# Reading the interface of a minibinder with a DUF4440 protein

The surface this binder covers spans several strands, a helix and nearby loops of a DUF4440 domain-containing protein from Bacteroidota. A 92-residue minibinder meets it through its own helices 1 and 3. All structures and effects on binding come from a computer model, not from experiment.

Target sequence: MSSIILNEQKILDIENQLREAMQKSDVGILDQLLHDDLLFVLSDGEVITKEMDLETHRSGNLVLEEITSSIDSVKQIGENVVVTLSSKIKGKMLEQNFEGNFRYLRVWKMFDGQLKVIAGSCVAI

Starting binder: DDYDEDDESSKAKRKRIMRRIKKVLRKNWPDFMYILRNDGIDPAIDFFEDLVREELERQRRRNPDLSDEDFEIVRKEVKSLMWQLRWVFSRR

The predicted pose of the binder on its target:
């Protein structure tokens, strides 16, 4: 059985789907795009799980109003794709405005024809 | 069957407590930002955690019918909220 070859355009499309889901707090789409066992390291060193991320969106405490992203690199390693990107984020936390600039690393992996995030990190820039 | 009907009532009470907690935190937002700017995220979060502890003690006294499990669920939601704050206001 042949492996599906991933190209940069497919990765750009899935990253855009993730960004839009975060902006809309679309928990259904986030649930599809995030692997159940994913771990994510925040810029302060804290580690969060998928369920913690979904609860953030369900809660309504954090609203991501604008996410402007630029892909920095894409590397395919077998069925895994490592993406680095830079994002400018504006939003509200407990109804208070915030903004920041971040560099992300995300690892995507193919599962039964569907890409899911399995790991990631971000740092403030 | 009566077993499942209480879950929706308990959920409503937990939501009310969380709304009250968020209101307390928003009222104290200027102090949080002052501590964050001058001392960093750890003491700013400690300040908010102290406010939450005081409010949860008040809510226990005002709601003696709420179970320990209900308050454990609220505490998990507060923990999530503190992680969200760390995400937003991480140092750099």
């Amino acid at each position: 059985m042949s492996s599906i070859i991933l190209n940069e355009q497919k990765i750009l499309d899935i990253e855009n789907q993730l960004r839009e889901a975060m902006q809309k707090s679309d928990v259904g789409i986030l649930d599809q795009l995030l692997h159940d066992d994913l771990l994510f390291v925040l810029s302060d060193g804290e580690v969060i799980t998928k369920e913690m991320d979904l609860e953030t969106h369900r809660s309504g405490n954090l609203v991501l109003e604008e996410i402007t992203s630029s892909i920095d690199s894409v590397k395919q390693i077998g069925e895994n794709v490592v993406v680095t990107l830079s994002s400018k984020i504006k939003g509200k936390m407990l109804e208070q405005n915030f903004e920041g600039n971040f560099r992300y690393l995300r690892v995507w992996k193919m599962f039964d024809g569907q890409l899911k995030v399995i790991a990631g990190s971000c740092v403030a820039i | 069957d009566d077993y499942d009907e209480d879950d929706e009532s308990s959920k409503a009470k937990r939501k009310r407590i969380m709304r009250r907690i968020k209101k307390v935190l928003r009222k104290n937002w200027p102090d949080f930002m002052y501590i964050l700017r001058n001392d960093g995220i750890d003491p700013a979060i400690d300040f908010f955690e102290d406010l939450v502890r005081e409010e949860l003690e008040r809510q226990r006294r005002r709601n003696p019918d709420l179970s320990d499990e209900d308050f454990e669920i609220v505490r998990k939601e507060v923990k999530s909220l503190m992680w969200q704050l760390r995400w937003v206001f991480s140092r750099r």

Each round edits the parent, the best binder so far, and is compared with it.

## Helix 3 and the target's strands

Round 1. What does L85I, in helix 3, do?

Result: Predicted binding is essentially unchanged, and the parent stays. Isoleucine rests against target M93 just as leucine does, so either hydrophobic shape seems acceptable here.

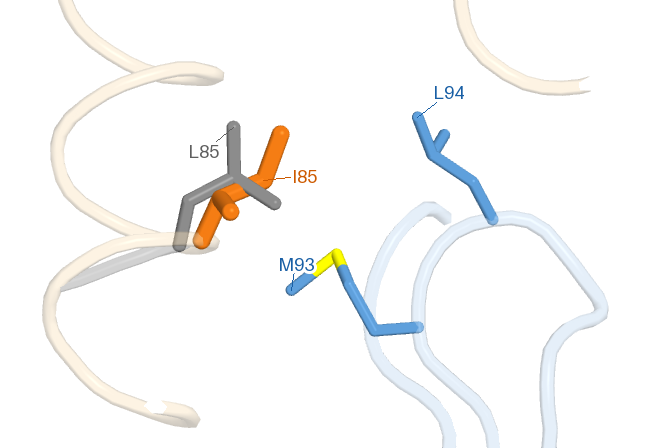
L85I beside target M93 and L94, with the old side chain gray, the new one orange and target residues blue. Throughout, dashed lines are the polar contacts of just the one model drawn; a bond that most other predictions lack is treated as absent in the text.

Round 2. How does V88K, further along the helix, fare?

Result: It scores far below the parent and is dropped. Valine lies against target M93 and F98; lysine keeps F98 but trades M93 for L62. Binder R86 also loses its salt bridge to target D44. A charge is probably costly among these nonpolar side chains.

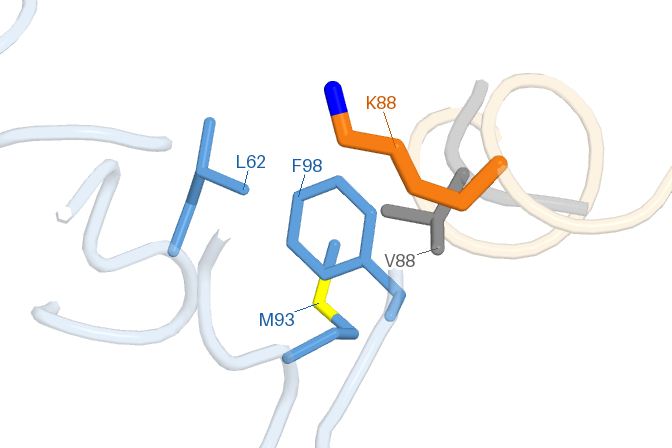
V88K with target L62, M93 and F98.

Round 3. What about V88I+S90G?

Result: The pair is predicted to boost binding and becomes the parent. I88 touches target L62 and F98, as lysine did, but without a charge. G90 gives up serine's hydrogen bond to target S43, while binder F89 and R91 gain contact with target F98 and A124, respectively. Better hydrophobic packing is plausible, though neither edit is tested alone.

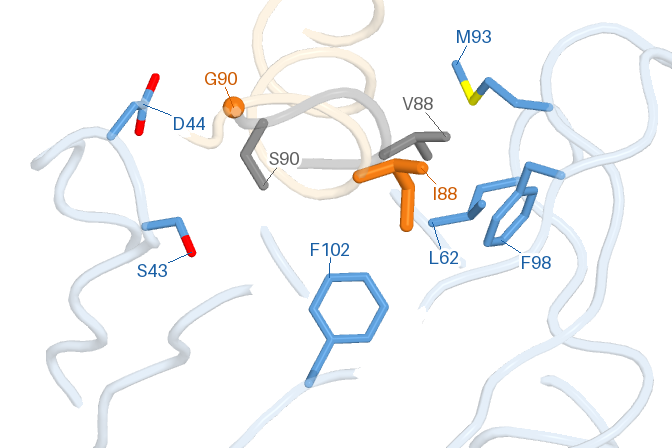
V88I+S90G near target S43, D44, L62 and F98.

Round 4. What follows from Q84E+R86K+W87P+R91M, in helix 3 and the loop after it?

Result: Predicted binding is greatly reduced, so the parent stands. The model finds no reliable placement for this binder. In the parent, W87 lies against target L42, T56 and L62. Proline removes that large ring and tends to disrupt helices, making it a suspect, but any of the edits could contribute.

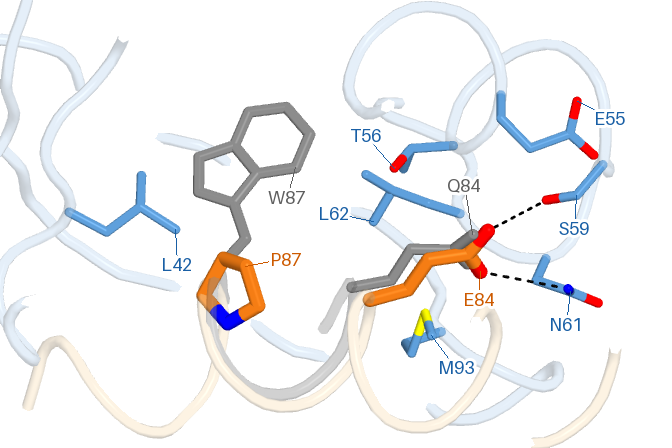
Q84E and W87P with target L42, T56, N61 and L62.

## Both helices around target M93 and L94

Round 5. What happens with W29M, in helix 1?

Result: It scores about level with the parent and is not kept. Methionine retains tryptophan's contacts with target L94 and Q96 but loses M93, which binder I88 now touches. The large ring appears dispensable.

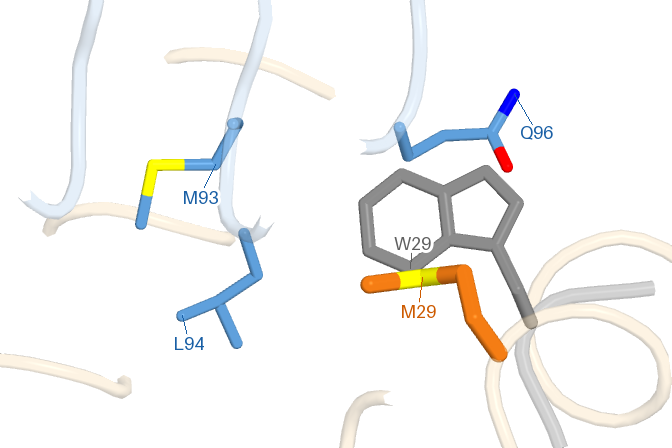
W29M beside target M93, L94 and Q96.

Round 6. How does K79R+Q84L, in helix 3, compare?

Result: The pair is expected to hurt and is set aside. Neither lysine nor arginine at 79 makes lasting contact with the target. Leucine at 84 keeps target T56 and M93 and adds L62, but cannot form glutamine's hydrogen bond to N61.

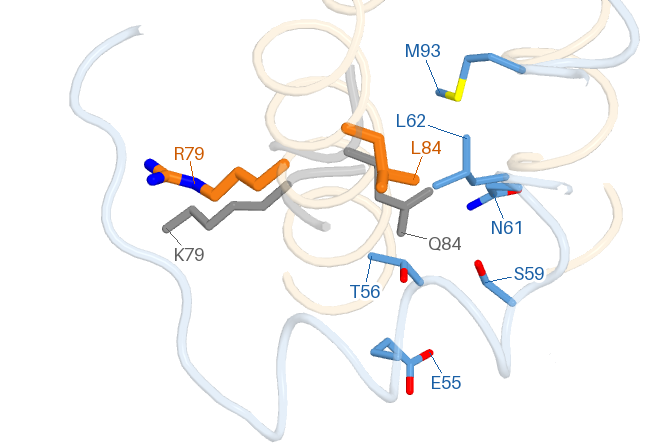
K79R+Q84L with target T56, N61, L62 and M93.

Round 7. What comes of W29Y+W83Y+Q84S+R91W?

Result: This set scores far below the parent and is discarded. Y29 loses target M93. Y83 keeps I48 and M52 but loses D53 and T56, and S84 retains only M93, without the hydrogen bond to N61. W91 touches A124 as arginine did. The thinner packing may explain the drop, but no single edit can be blamed.

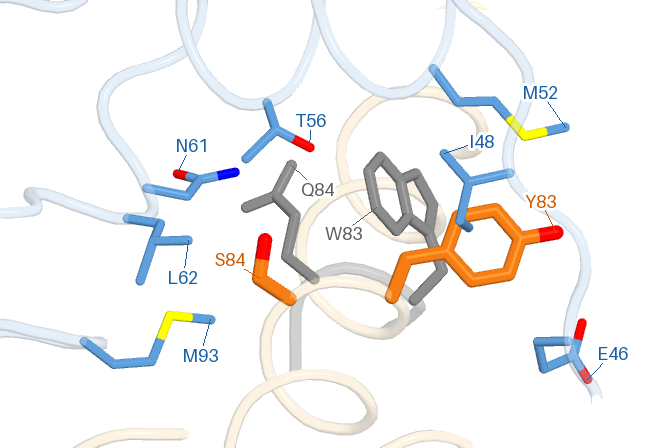
W83Y and Q84S near target I48, M52, T56, N61 and M93.

Round 8. What does Q84L do alone?

Result: It is predicted to diminish binding, so glutamine stays. Leucine again gains target L62 and forfeits the hydrogen bond to N61. In this parent, the extra packing apparently does not repay that loss, which could also account for round 6.

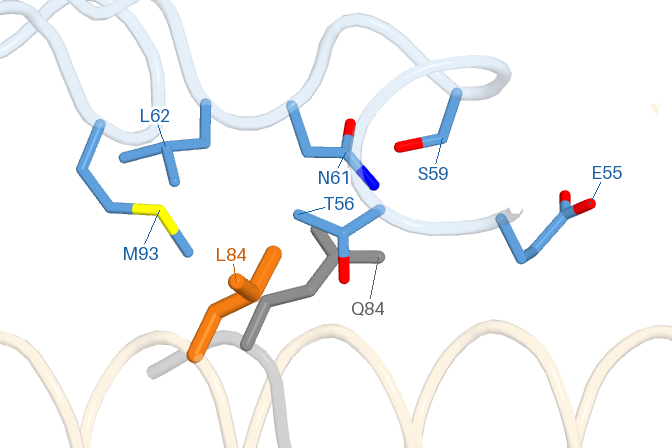
Q84L with target T56, N61, L62 and M93.

Round 9. How does L25I, in helix 1, turn out?

Result: Predicted binding is reduced, and leucine is retained. Both side chains touch target L94, but with isoleucine, binder W29 loses its own contact there. Branching close to the backbone may disturb the fit around L94.

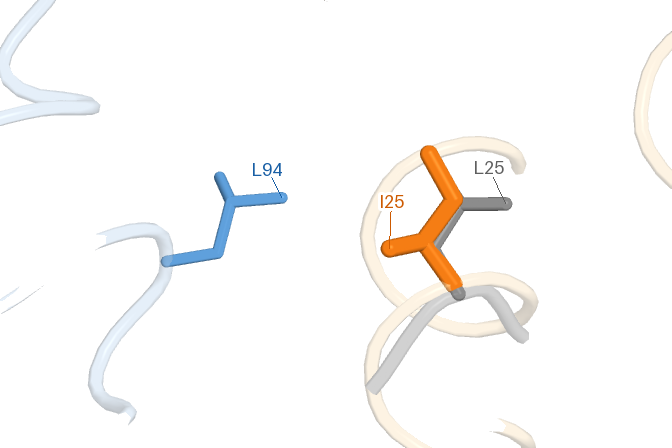
L25I beside target L94.

## The edges and center of the interface

Round 10. What is the effect of S80A, in helix 3?

Result: It is expected to make little difference and is not adopted. Serine only grazes target E55, and alanine has no persistent contact, although binder Q84 gains a hydrogen bond to target T56. The serine hydroxyl seems to contribute little.

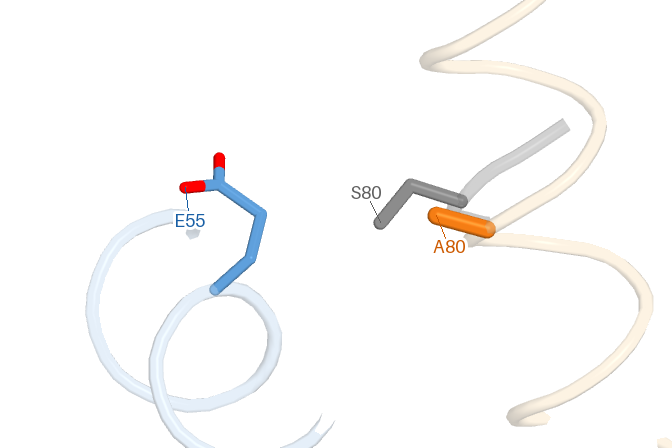
S80A near target E55.

Round 11. What about R26V+W83I+Q84L+R91N?

Result: Predicted binding is improved, and this becomes the parent. V26 gives up a salt bridge to target E95. I83 touches target E46 in place of tryptophan's I48, M52, D53 and T56. L84 lies against T56, L62 and M93, and N91 hydrogen-bonds to S43. Binder W87 now also reaches target F102 and C122.

Since Q84L alone scores below its parent, its value may depend on its neighbors. Perhaps the smaller residue at 83 lets the helix settle differently, but the credit belongs to the whole set.

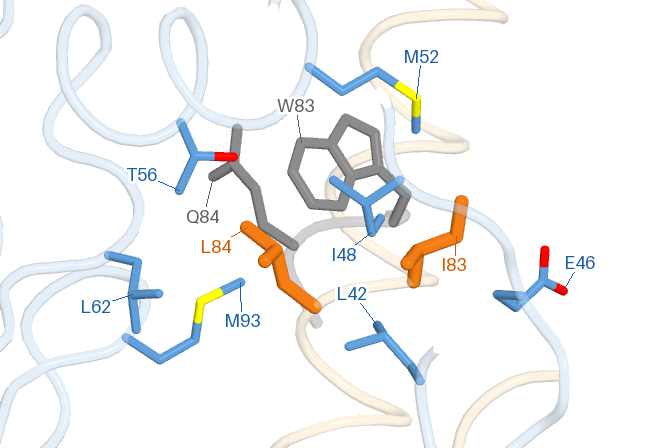
W83I and Q84L with target E46, M52, T56, L62 and M93.

Round 12. What does K22L, in helix 1, do?

Result: It is predicted to diminish binding sharply and is dropped. Lysine hydrogen-bonds to target N61 and lies along L94, whereas leucine merely touches N61. Binder W87 also loses target L62. Lysine's length and polar tip both seem useful here.

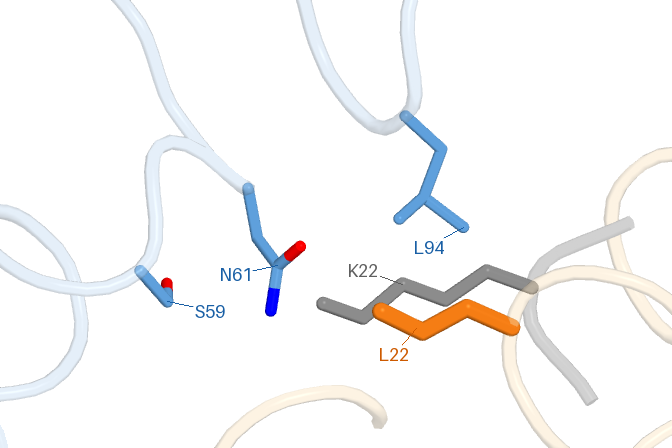
K22L near target S59, N61 and L94.

Round 13. How does L85R, in helix 3, fare?

Result: It scores far below the parent, which stays. Leucine sits against target M93, but with arginine the model cannot place the binder with confidence. Given that isoleucine is tolerated, the likely problem is a long, charged side chain at a hydrophobic contact.

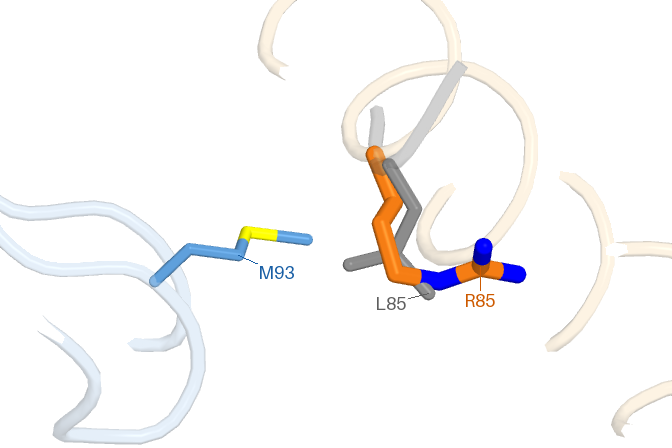
L85R beside target M93.

Round 14. What happens with W29F+L81K, one edit in each contacting helix?

Result: The pair is expected to hurt badly and is not kept. The parent's W29 touches target L94 and Q96, and its L81 touches N61; the variant has no dependable bound structure. Methionine's tolerance at 29 casts some suspicion on the new charge at 81, but the edits are not separated.

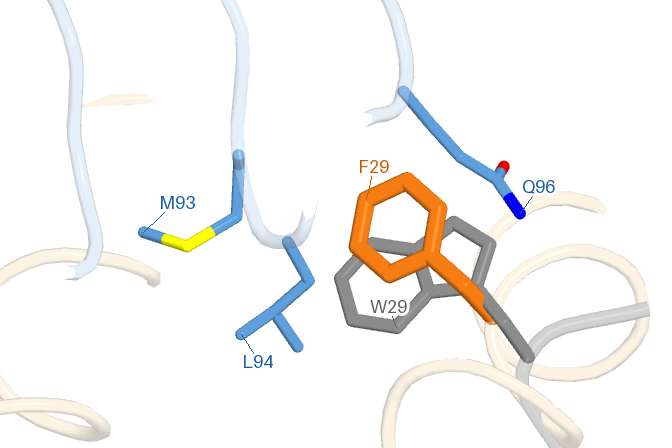
W29F with target M93, L94 and Q96.

## The target's helix and loops

Round 15. What does S80L, in helix 3, bring?

Result: It scores above the parent and replaces it. Serine just brushes target M52, while leucine packs against both M52 and E55 on the target's helix. A longer nonpolar side chain probably fills space that neither serine nor alanine can.

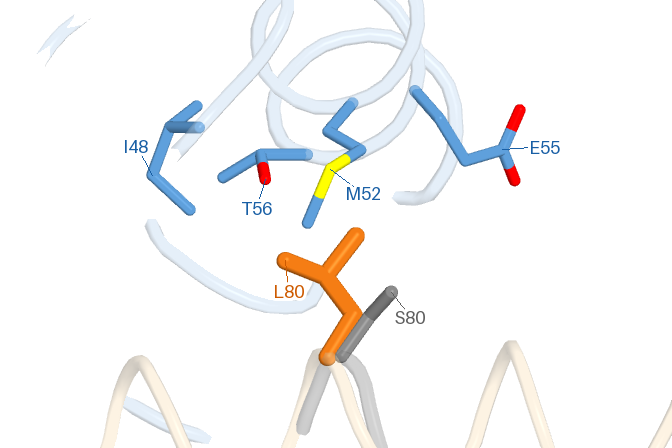
S80L with target I48, M52, E55 and T56.

Round 16. How does K22L+R92N compare?

Result: Predicted binding is reduced, and the parent stands. L22 again lacks the hydrogen bond to target N61 and the contact with L94. At the binder's last position, 92, neither residue holds a steady contact. This points to K22L, though the contacts do not clearly explain why the drop is milder than in round 12.

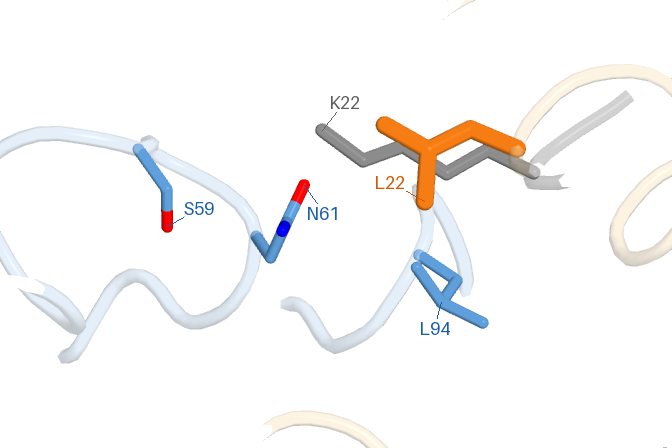
K22L beside target S59, N61 and L94.

Round 17. What comes of L25M+R92H?

Result: Predicted binding is about the same, so neither edit is carried forward. Methionine keeps leucine's contact with target L94, and H92 has no stable partner. Like leucine, methionine is unbranched near the backbone, which may be why it is tolerated where isoleucine is not.

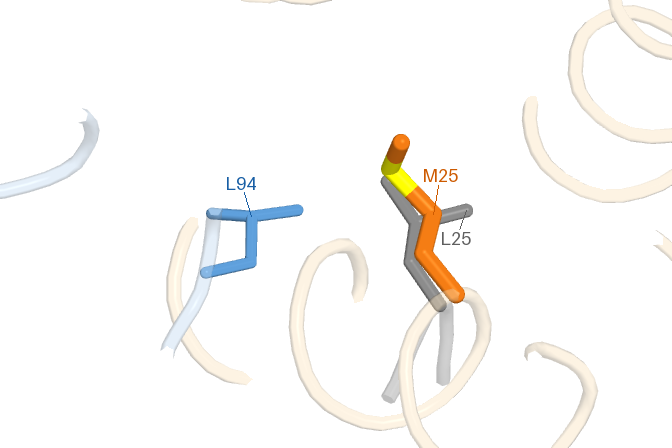
L25M next to target L94.

## The whole interface

The best design comes from round 15 and carries R26V+S80L+W83I+Q84L+V88I+S90G+R91N. It scores far above the starting binder, and the model is confident in its interface.

Final binder: DDYDEDDESSKAKRKRIMRRIKKVLVKNWPDFMYILRNDGIDPAIDFFEDLVREELERQRRRNPDLSDEDFEIVRKEVKLLMILLRWIFGNR

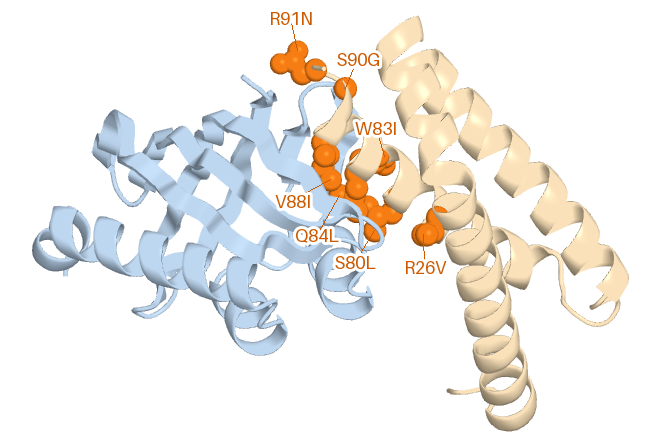
The final complex, with the target pale blue, the binder pale orange and side chains that differ from the start as orange spheres.

The predictions favor a hydrophobic face on helix 3. Leucine or isoleucine at 85 meets target M93, I88 covers target M93 and F98, and F89 also touches F98. Binder W87 lies against target L42, L62, F102 and C122, while leucine at 80 extends the packing to target M52 and E55. Leucine at 84 is favored only alongside the other round 11 edits; before them, glutamine is preferred.

On helix 1, the predictions favor lysine at 22 for its hydrogen bond to target N61, with leucine or methionine at 25 and tryptophan or methionine at 29 against target L94. They disfavor positive charges at 85 and 88, leucine at 22 and isoleucine at 25. Proline at 87 and lysine at 81 also look risky, though each is tested only with other edits.